# A helical minibinder on the Lcl C-terminal domain

The starting design is a 70-residue helical minibinder that lies across a strand and several loops of an Lcl C-terminal domain-containing protein from Thioalkalivibrio.

Target sequence: MKRLIAGVALLLAAPLMASADPGDSRYEPIAEGAVIHDHQTGLQWMRCSLGQSWTGQSCSGRADRFTWDQARDLNTEFAGKDGWRLPTMDELQTLVEYRMFNPAIDPTAFPETPPSNFWSSSEAAYDAYYAWSVHFANGFSNWRHKRQRFEARLVRDPE

Starting binder: EEEEEEEDESAYSMSKEEFEEIMKIIFKKFGDRTPEIRKQVNRKVRKSKRPPTNEEIFIIFLKLYEKLKQ

Predicted structure:
């Protein structure tokens, strides 16, 4: 929460992290559009939910669902890049667009995002059988039992 | 089938689809005022010592929304 507040404050303060365009410049498509570089956080995201395919214009197919252990262990090469991992809750929450609903995410940058729960790598503080997720219908976070099957969107630090 | 109007104190005893429809209506009418409420819901849930149910989260949202609308 406090880091999310600091990130939100940075978002409100100025778009200095943005390279050029103020309006659309937060999310830059790279790697033939399959990866989104987020200029506000410096993170790079798979544009499609894991299990969908980038068509060059949109995300097609059905997103896969995973238990938390399966999602945490995801490690793959994609778009010629390494280091793809499950995001922390704080990282995943930066994608929530609170002015949107169903789904609560920028639909141009992240088309066809299921309005459902997505896993984060963050474990719940009060019960180790639980981990945090973000529900992209409404942007609400909650902690869920790790055996539940939710979607995933992978993230990487840039080289 | 959703069956509940027995508890007039709960915000809603309704299906997931009905919950989503109500949230769409609220956002359509009051969109500019709900982003902060949703952030506040997340702050309250972050402090929870057991995971709240979706209904409990919705009740938290409605209480915060009620304060905002004056």
């Amino acid at each position: 929460m406090k880091r999310l507040i600091a990130g939100v404050a940075l978002l409100l303060a100025a778009p200095l992290m943005a390279s050029a365009d103020p309006g659309d410049s937060r999310y830059e498509p790279i790697a033939e559009g399959a990866v989104i570089h987020d200029h506000q956080t410096g993170l790079q995201w798979m544009r499609c939910s894991l299990g969908q395919s980038w068509t060059g214009q949109s995300c097609s197919g059905r997103a896969d669902r995973f238990t938390w252990d399966q999602a945490r262990d995801l490690n793959t090469e994609f778009a010629g890049k390494d280091g793809w991992r499950l995001p922390t809750m704080d990282e995943l929450q930066t994608l929530v667009e609170y002015r949107m609903f169903n789904p609560a995410i920028d639909p141009t940058a992240f088309p066809e995002t299921p309005p459902s729960n997505f896993w984060s790598s963050s474990e719940a503080a009060y019960d180790a059988y639980y981990a945090w997720s973000v529900h992209f219908a409404n942007g609400f976070s909650n902690w869920r039992h790790k055996r539940q099957r939710f979607e995933a969107r992978l993230v990487r630090d840039p080289e | 089938e959703e069956e509940e109007e027995e508890e007039d104190e709960s915000a809603y005893s309704m299906s997931k689809e009905e919950f989503e429809e109500i949230m769409k209506i609220i956002f359509k009418k009051f969109g500019d005022r709900t982003p902060e409420i949703r952030k506040q819901v997340n702050r309250k849930v972050r402090k929870s010592k057991r995971p709240p149910t979706n209904e409990e989260i919705f009740i938290i949202f409605l209480k915060l929304y009620e304060k905002l609308k004056q």

All structures and binding effects described here come from calculation rather than experiment. Interface residues numbered 89 and above belong to the target, and every replacement is in the binder.

Binder helix 3 runs past the target's Tyr98, Phe140 and Trp132, forming hydrogen bonds through Arg38 and Asn42 and a salt bridge from Arg46 to Asp90. The following loop lies against Tyr126, Tyr130, Asn142 and Trp143. Helix 2 meets the target's Phe101, while helix 4 approaches Phe140.

## Helix 3, the loop and the flanking helices

Introducing Val41Met and Arg50Glu gives a large predicted decline in binding. The mutant cannot be placed on the target with confidence, so its contacts are unknown. Val41 normally rests on the target's Phe140, where a longer methionine may not fit. Arg50 only grazes Trp143, but reversing its charge could also contribute.

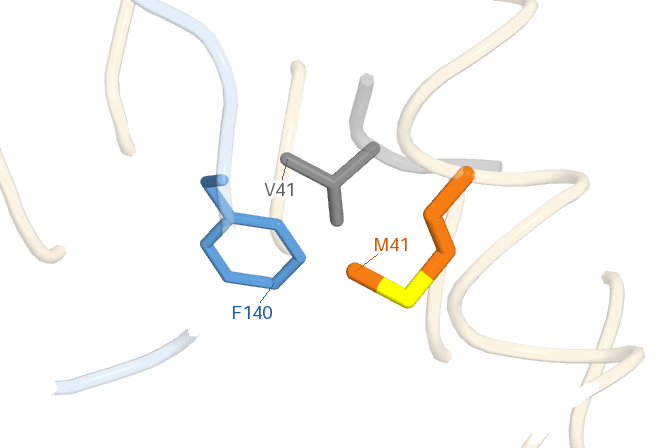
Val41Met beside the target's Phe140, with the old side chain in gray, the new one in orange and target residues in blue. Here and below, any dashes link polar atoms that lie close in one sampled model; the text goes by what most predictions agree on, which may be fewer bonds.

The Arg46Glu, Pro52Met form is predicted to grip the target less tightly. Glu46 still lies on Trp132 but gives up the Met89 contact and the salt bridge, plausibly because it now shares the charge of Asp90. Met52 keeps the backbone hydrogen bond to Asn142 without the proline's packing. The binder shifts, and Arg38 releases the backbone of Tyr98 and Met100.

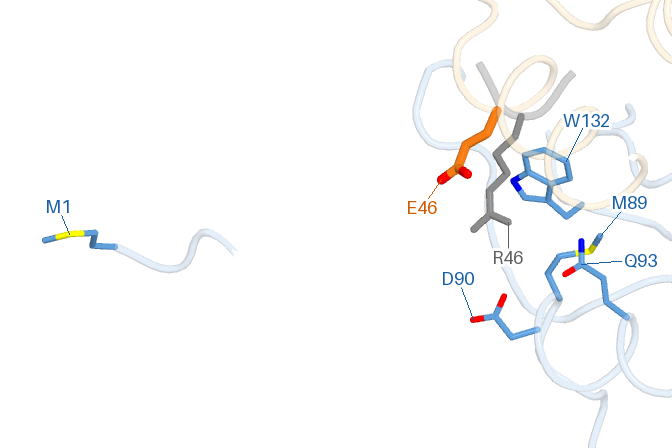
Arg46Glu with the target's Met89, Asp90, Gln93 and Trp132.

The modelled grip of the Asn42Ser, Pro51Lys mutant is far looser than that of the starting design. No reliable binding position emerges. In the original, Asn42 hydrogen-bonds to Tyr98 and the backbone of Gly139 and Ser141, while Pro51 sits against Tyr130 and Trp143. Serine may be too short for the first role, and lysine too flexible for the second.

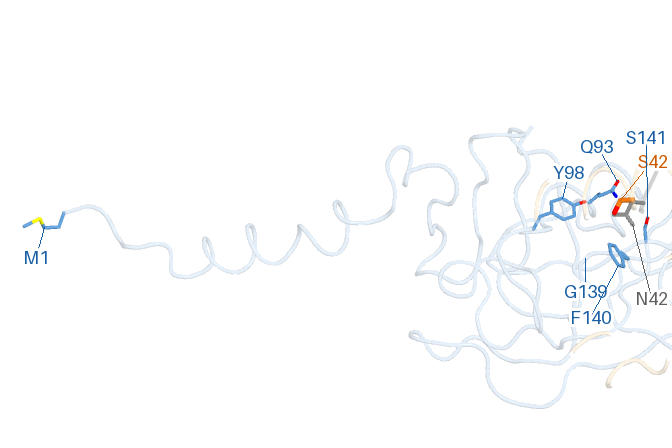
Asn42Ser with the target's Tyr98, Gly139, Phe140 and Ser141.

When Asn42Ser is paired with Asn54Lys, the predicted result is impaired binding. In a shifted arrangement, Ser42 bonds to Gln93 and Tyr98 but no longer to the target backbone. Lys54 loses the hydrogen bond to Arg144, whose charge may repel it. The milder decline suggests that Pro51Lys contributes to the previous result.

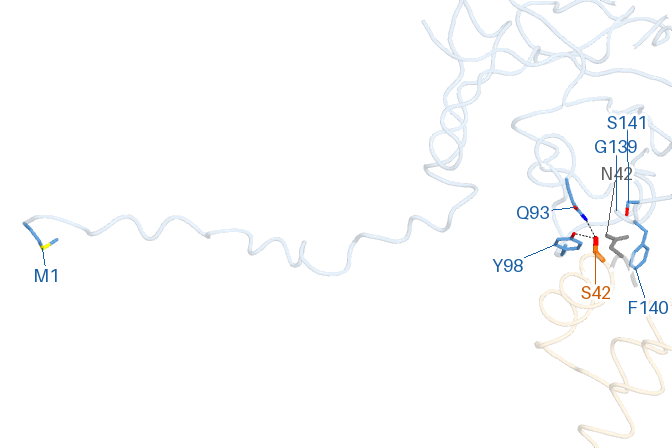
Asn42Ser among the target's Gln93, Tyr98, Gly139 and Ser141.

The mutant carrying Glu20Asn and Asn42Gln is computed to bind less well. Gln42 keeps the amide and reaches Gln93 and Ser141, but loses Tyr98, Gly139 and Phe140. Position 20 makes only glancing contact before and after, and Met23 leaves Phe101. With both a shorter and a longer side chain faring poorly at 42, asparagine's reach appears well matched to this site.

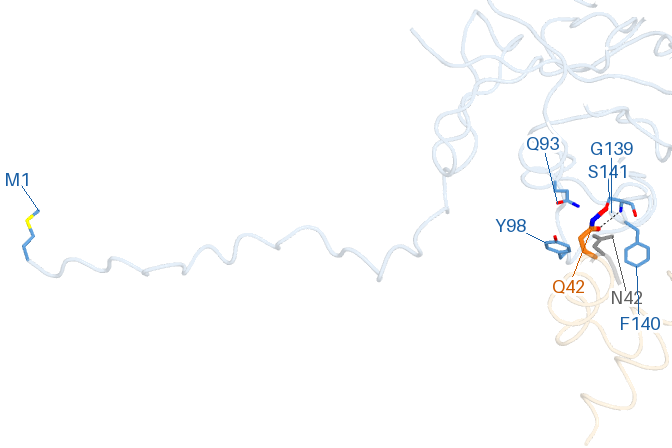
Asn42Gln with the target's Gln93, Tyr98, Phe140 and Ser141.

Introducing Lys24Arg and Ile57Ala brings a steep fall in predicted binding. Neither new residue holds a contact: position 24 leaves Phe101, and position 57 leaves Phe140 and Asn142. Alanine probably opens a gap in the nonpolar packing, and the binder's Val45 and Ser48 also lose their partners. The starting design remains the best design so far.

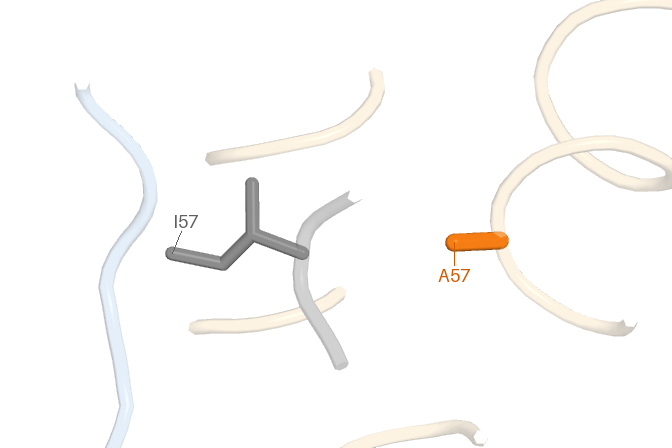
Ile57Ala, with the old binder overlaid on the new pose and no target residue close enough to draw.

## Helix 2 and positions away from the contact surface

The Glu4Asp, Tyr65Phe form is predicted to hold the target more tightly and becomes the best design so far. Neither position has a steady target contact before or after, so direct interactions do not explain the gain. The binder does settle differently, bringing Phe27 onto the target's Asn138 as Met23 leaves Phe101.

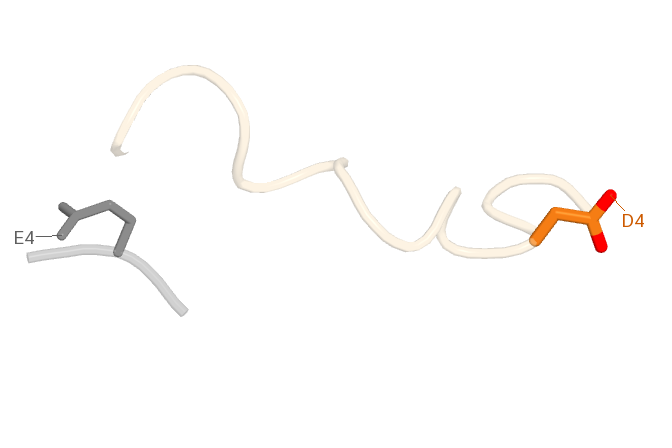
Glu4Asp, with the old binder overlaid on the new pose and no target residue near enough to show.

With Lys16Gln and Met23Leu added, the modelled grip is tighter than before, and both replacements are kept. Met23 now lies on Phe140, and leucine preserves that contact while adding Asn138. Gln16 brushes His135, where lysine had no steady partner. Glu20 also gains a hydrogen bond to Asn138 and Lys24 meets Asn102, suggesting that the pair seats helix 2 more closely.

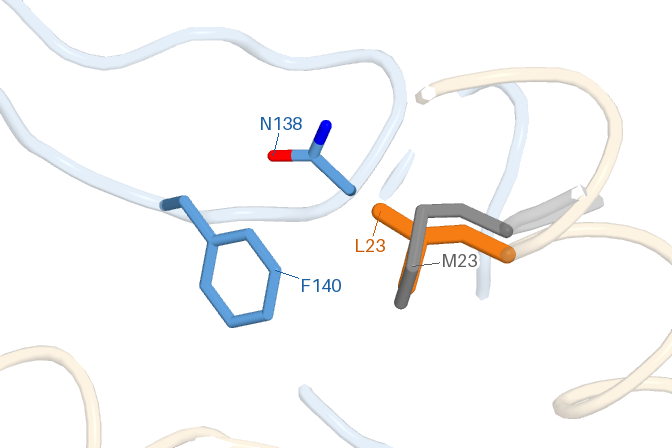
Met23Leu against the target's Asn138 and Phe140.

The binder is next changed by Ile37Val and Leu68Met, and the predicted effect is enhanced binding. This mutant becomes the best design so far, retaining the earlier accepted replacements. Neither position holds a target contact in either form, but Phe27 now reaches Phe140. Altered packing within the binder could be responsible, although the contacts do not establish this.

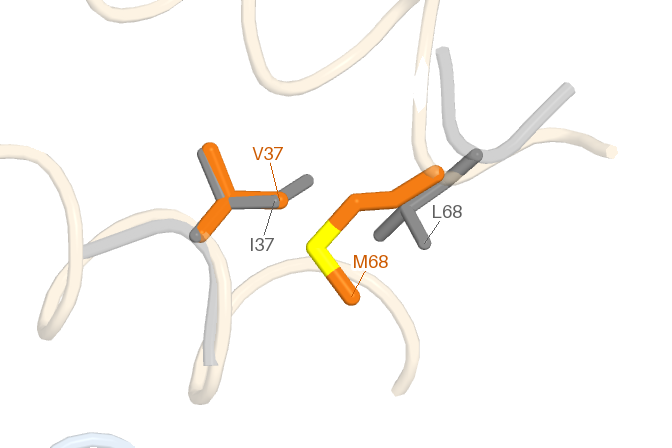
Ile37Val and Leu68Met, with no target residue close enough to draw.

## The aromatic surface and its polar rim

For the Pro51Phe, Ile57Asp mutant, the computed verdict is strongly detrimental. Phe51 leaves Tyr130 and Trp143 for Ser141 and Asn142, and Asp57 loses Phe140. The binder shifts, breaking the hydrogen bonds from helix 2 to His135 and Asn138. Like alanine, aspartate seems unable to supply the nonpolar bulk of Ile57.

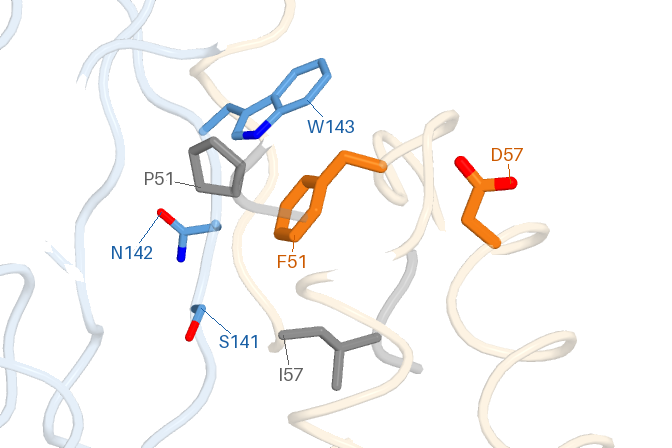
Pro51Phe and Ile57Asp near the target's Ser141, Asn142 and Trp143, with the old binder overlaid on the new pose.

Introducing Arg38Val and Arg46Glu produces a large decline in expected binding. Val38 still touches Tyr98 and Phe140, but cannot donate arginine's hydrogen bonds to the backbone of Tyr98, Met100 and Asn138. Glu46 keeps Trp132 while losing Asp90 and Gln93. Both positions thus retain packing and forfeit polar links, which probably accounts for the decline.

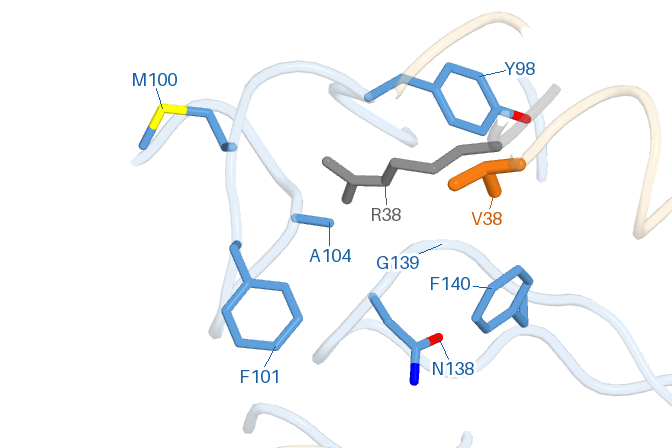
Arg38Val with the target's Tyr98, Met100, Asn138 and Phe140.

The Lys49Tyr, Pro51Phe form grips far less tightly in the prediction. Tyr49 only skims Tyr126, against which lysine packed, and Phe51 keeps Trp143 but loses Tyr130. The binder's Ser48 also loses its hydrogen bond to Trp143. Although this patch is aromatic, adding rings seems to fit it less well than the original loop does.

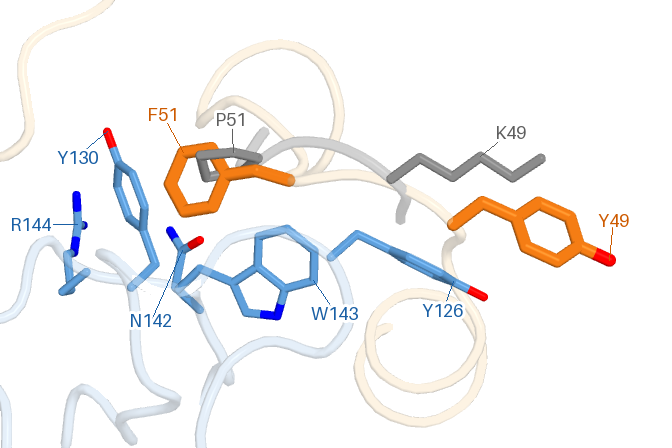
Lys49Tyr and Pro51Phe with the target's Tyr126, Tyr130 and Trp143.

The predicted grip of the Phe27Leu, Phe61Leu mutant is much looser than that of the best design so far. Phe27 spans the target's Phe101, Asn138 and Phe140, whereas leucine reaches only Phe101. Position 61 loses a marginal contact with Phe140, and Phe19 also leaves that ring. The smaller side chains probably leave it poorly covered.

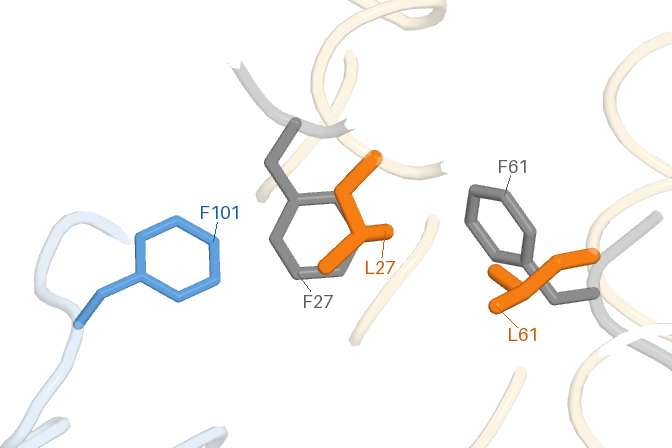
Phe27Leu and Phe61Leu with the target's Phe101, the old binder overlaid on the new pose.

Changing the binder by Glu20Ala and Lys39Ala is predicted to impair binding. Ala20 lies against Ala137 and Asn138 but cannot keep glutamate's hydrogen bond, while Ala39 still touches Tyr98. The binder shifts, and Gln16 trades its hydrogen bond to His135 for one to Asn138. This rearrangement apparently does not make up for what is lost.

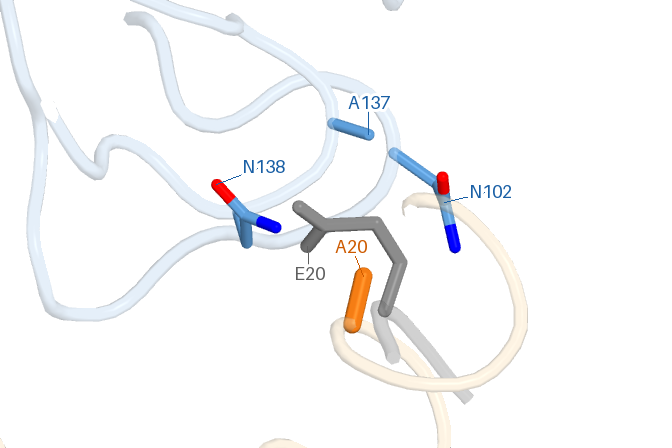
Glu20Ala near the target's Asn102, Ala137 and Asn138, with the old binder overlaid on the new pose.

The Thr34Ser, Lys49Gly combination is computed to be severely detrimental. Its position on the target is too uncertain to yield contacts. Thr34 has no steady partner to lose, whereas glycine removes the side chain that rests on Tyr126 and may loosen the loop. An effect of Ser34 on helix 3 cannot be excluded.

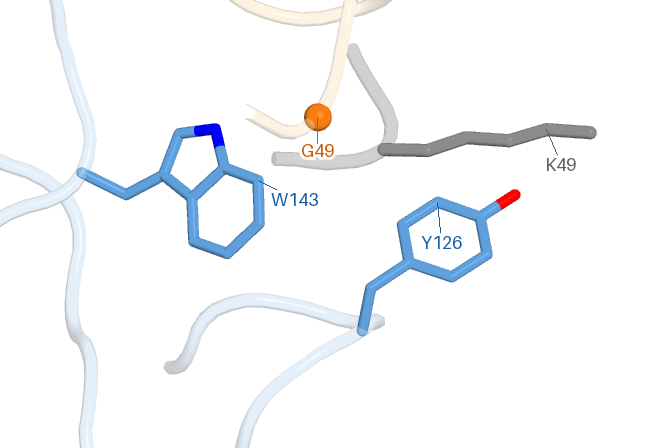
Lys49Gly near the target's Tyr126 and Trp143, with the mutant overlaid on the earlier design's pose.

Introducing Phe27Leu with Arg50Trp sharply lowers predicted binding. Leu27 again keeps Phe101 and loses Asn138 and Phe140, while Trp50 makes no more than arginine's passing contact with Trp143. Glu20 moves from Asn138 to His135. The same local loss with a different accompanying replacement strengthens the case for a broad ring at 27.

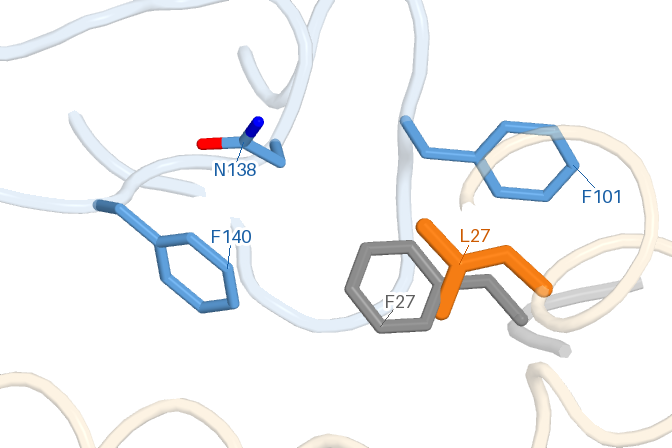
Phe27Leu with the target's Phe101, Asn138 and Phe140.

The Pro35Val, Arg38Leu form is expected to hold the target much less tightly. Val35 preserves the contacts with Tyr98 and Arg99, and Leu38 those with Tyr98 and Phe140. However, arginine's hydrogen bonds to the backbone vanish, and the binder shifts, breaking those of Gln16 and Glu20 too. More nonpolar bulk than valine offers appears to be no substitute.

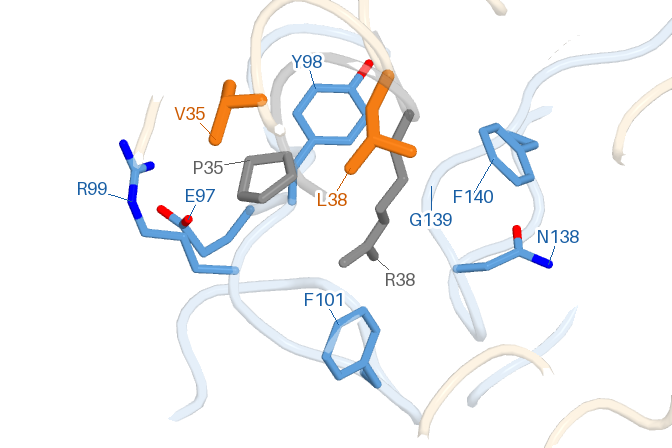
Pro35Val and Arg38Leu with the target's Tyr98, Arg99, Asn138 and Phe140.

With Glu20Gln and Arg38Met, the modelled grip is far looser than before. Gln20 retains the hydrogen bond to Asn138, though its packing moves from Ala137 to Phe101 and Asn138. Methionine approaches arginine's length, yet only packs on Tyr98 and Phe140. The feature shared by all the mutants at 38 is the missing guanidinium group, which makes it the likelier cause.

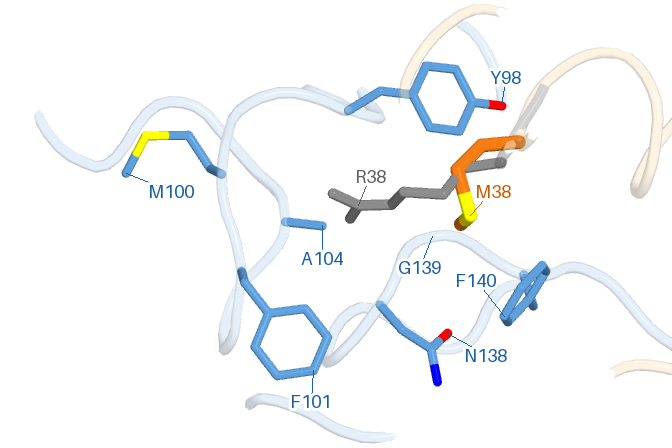
Arg38Met with the target's Tyr98, Met100, Asn138 and Phe140.

The binder is changed by Glu20Leu and Arg50Gly, and a large predicted impairment follows. Leu20 touches Asn102 and Ala137 but cannot hydrogen-bond to Asn138, and Phe27 withdraws from Asn138 and Phe140. Gly50 remains at the fringe of Trp143. Every mutant at 50 fares much worse, which its slight contact does not explain, and each carries another replacement.

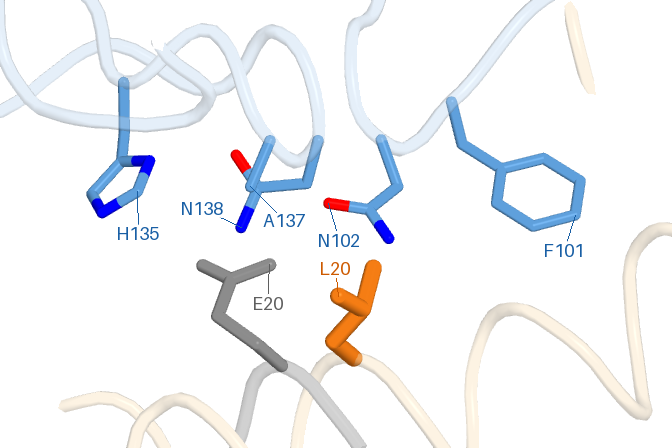
Glu20Leu near the target's Asn102, Ala137 and Asn138.

## The interface as a whole

The best design overall carries Glu4Asp, Lys16Gln, Met23Leu, Ile37Val, Tyr65Phe and Leu68Met. It is predicted to bind far better than the starting design, and its interface is modelled with confidence.

Final binder: EEEDEEEDESAYSMSQEEFEEILKIIFKKFGDRTPEVRKQVNRKVRKSKRPPTNEEIFIIFLKLFEKMKQ

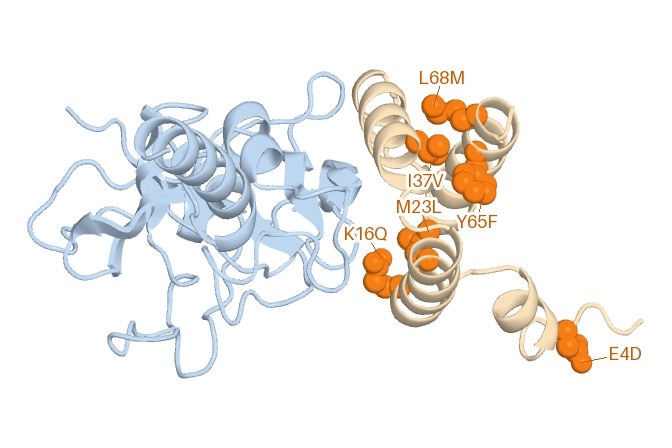
The final complex, with the target in pale blue, the binder in pale orange and side chains that differ from the start as orange spheres.

Because the replacements come in pairs, the preferences of individual positions remain inferences. The predictions favor a nonpolar cover over the target's Phe140, supplied by the binder's Phe19, Leu23, Phe27, Val41 and Ile57, with an aromatic ring at 27 and a bulky aliphatic side chain at 57.

Around that cover, they favor polar side chains of the right reach: Arg38 for the backbone of Tyr98, Met100 and Asn138, Asn42 for Tyr98, Gly139 and Ser141, and Arg46 for Asp90 and Gln93. On helix 2, Gln16 and Glu20 complement His135 and Asn138. The loop fares best with its original Ser48, Lys49, Arg50, Pro51 and Pro52.

The predictions argue against nonpolar residues at 38, a change of length at 42, negative charge at 46 or 57, smaller side chains at 27 or 57, and aromatic or glycine replacements in the loop. The gains they favor come from modest changes on helix 2 and away from the contact surface, leaving the central polar contacts intact.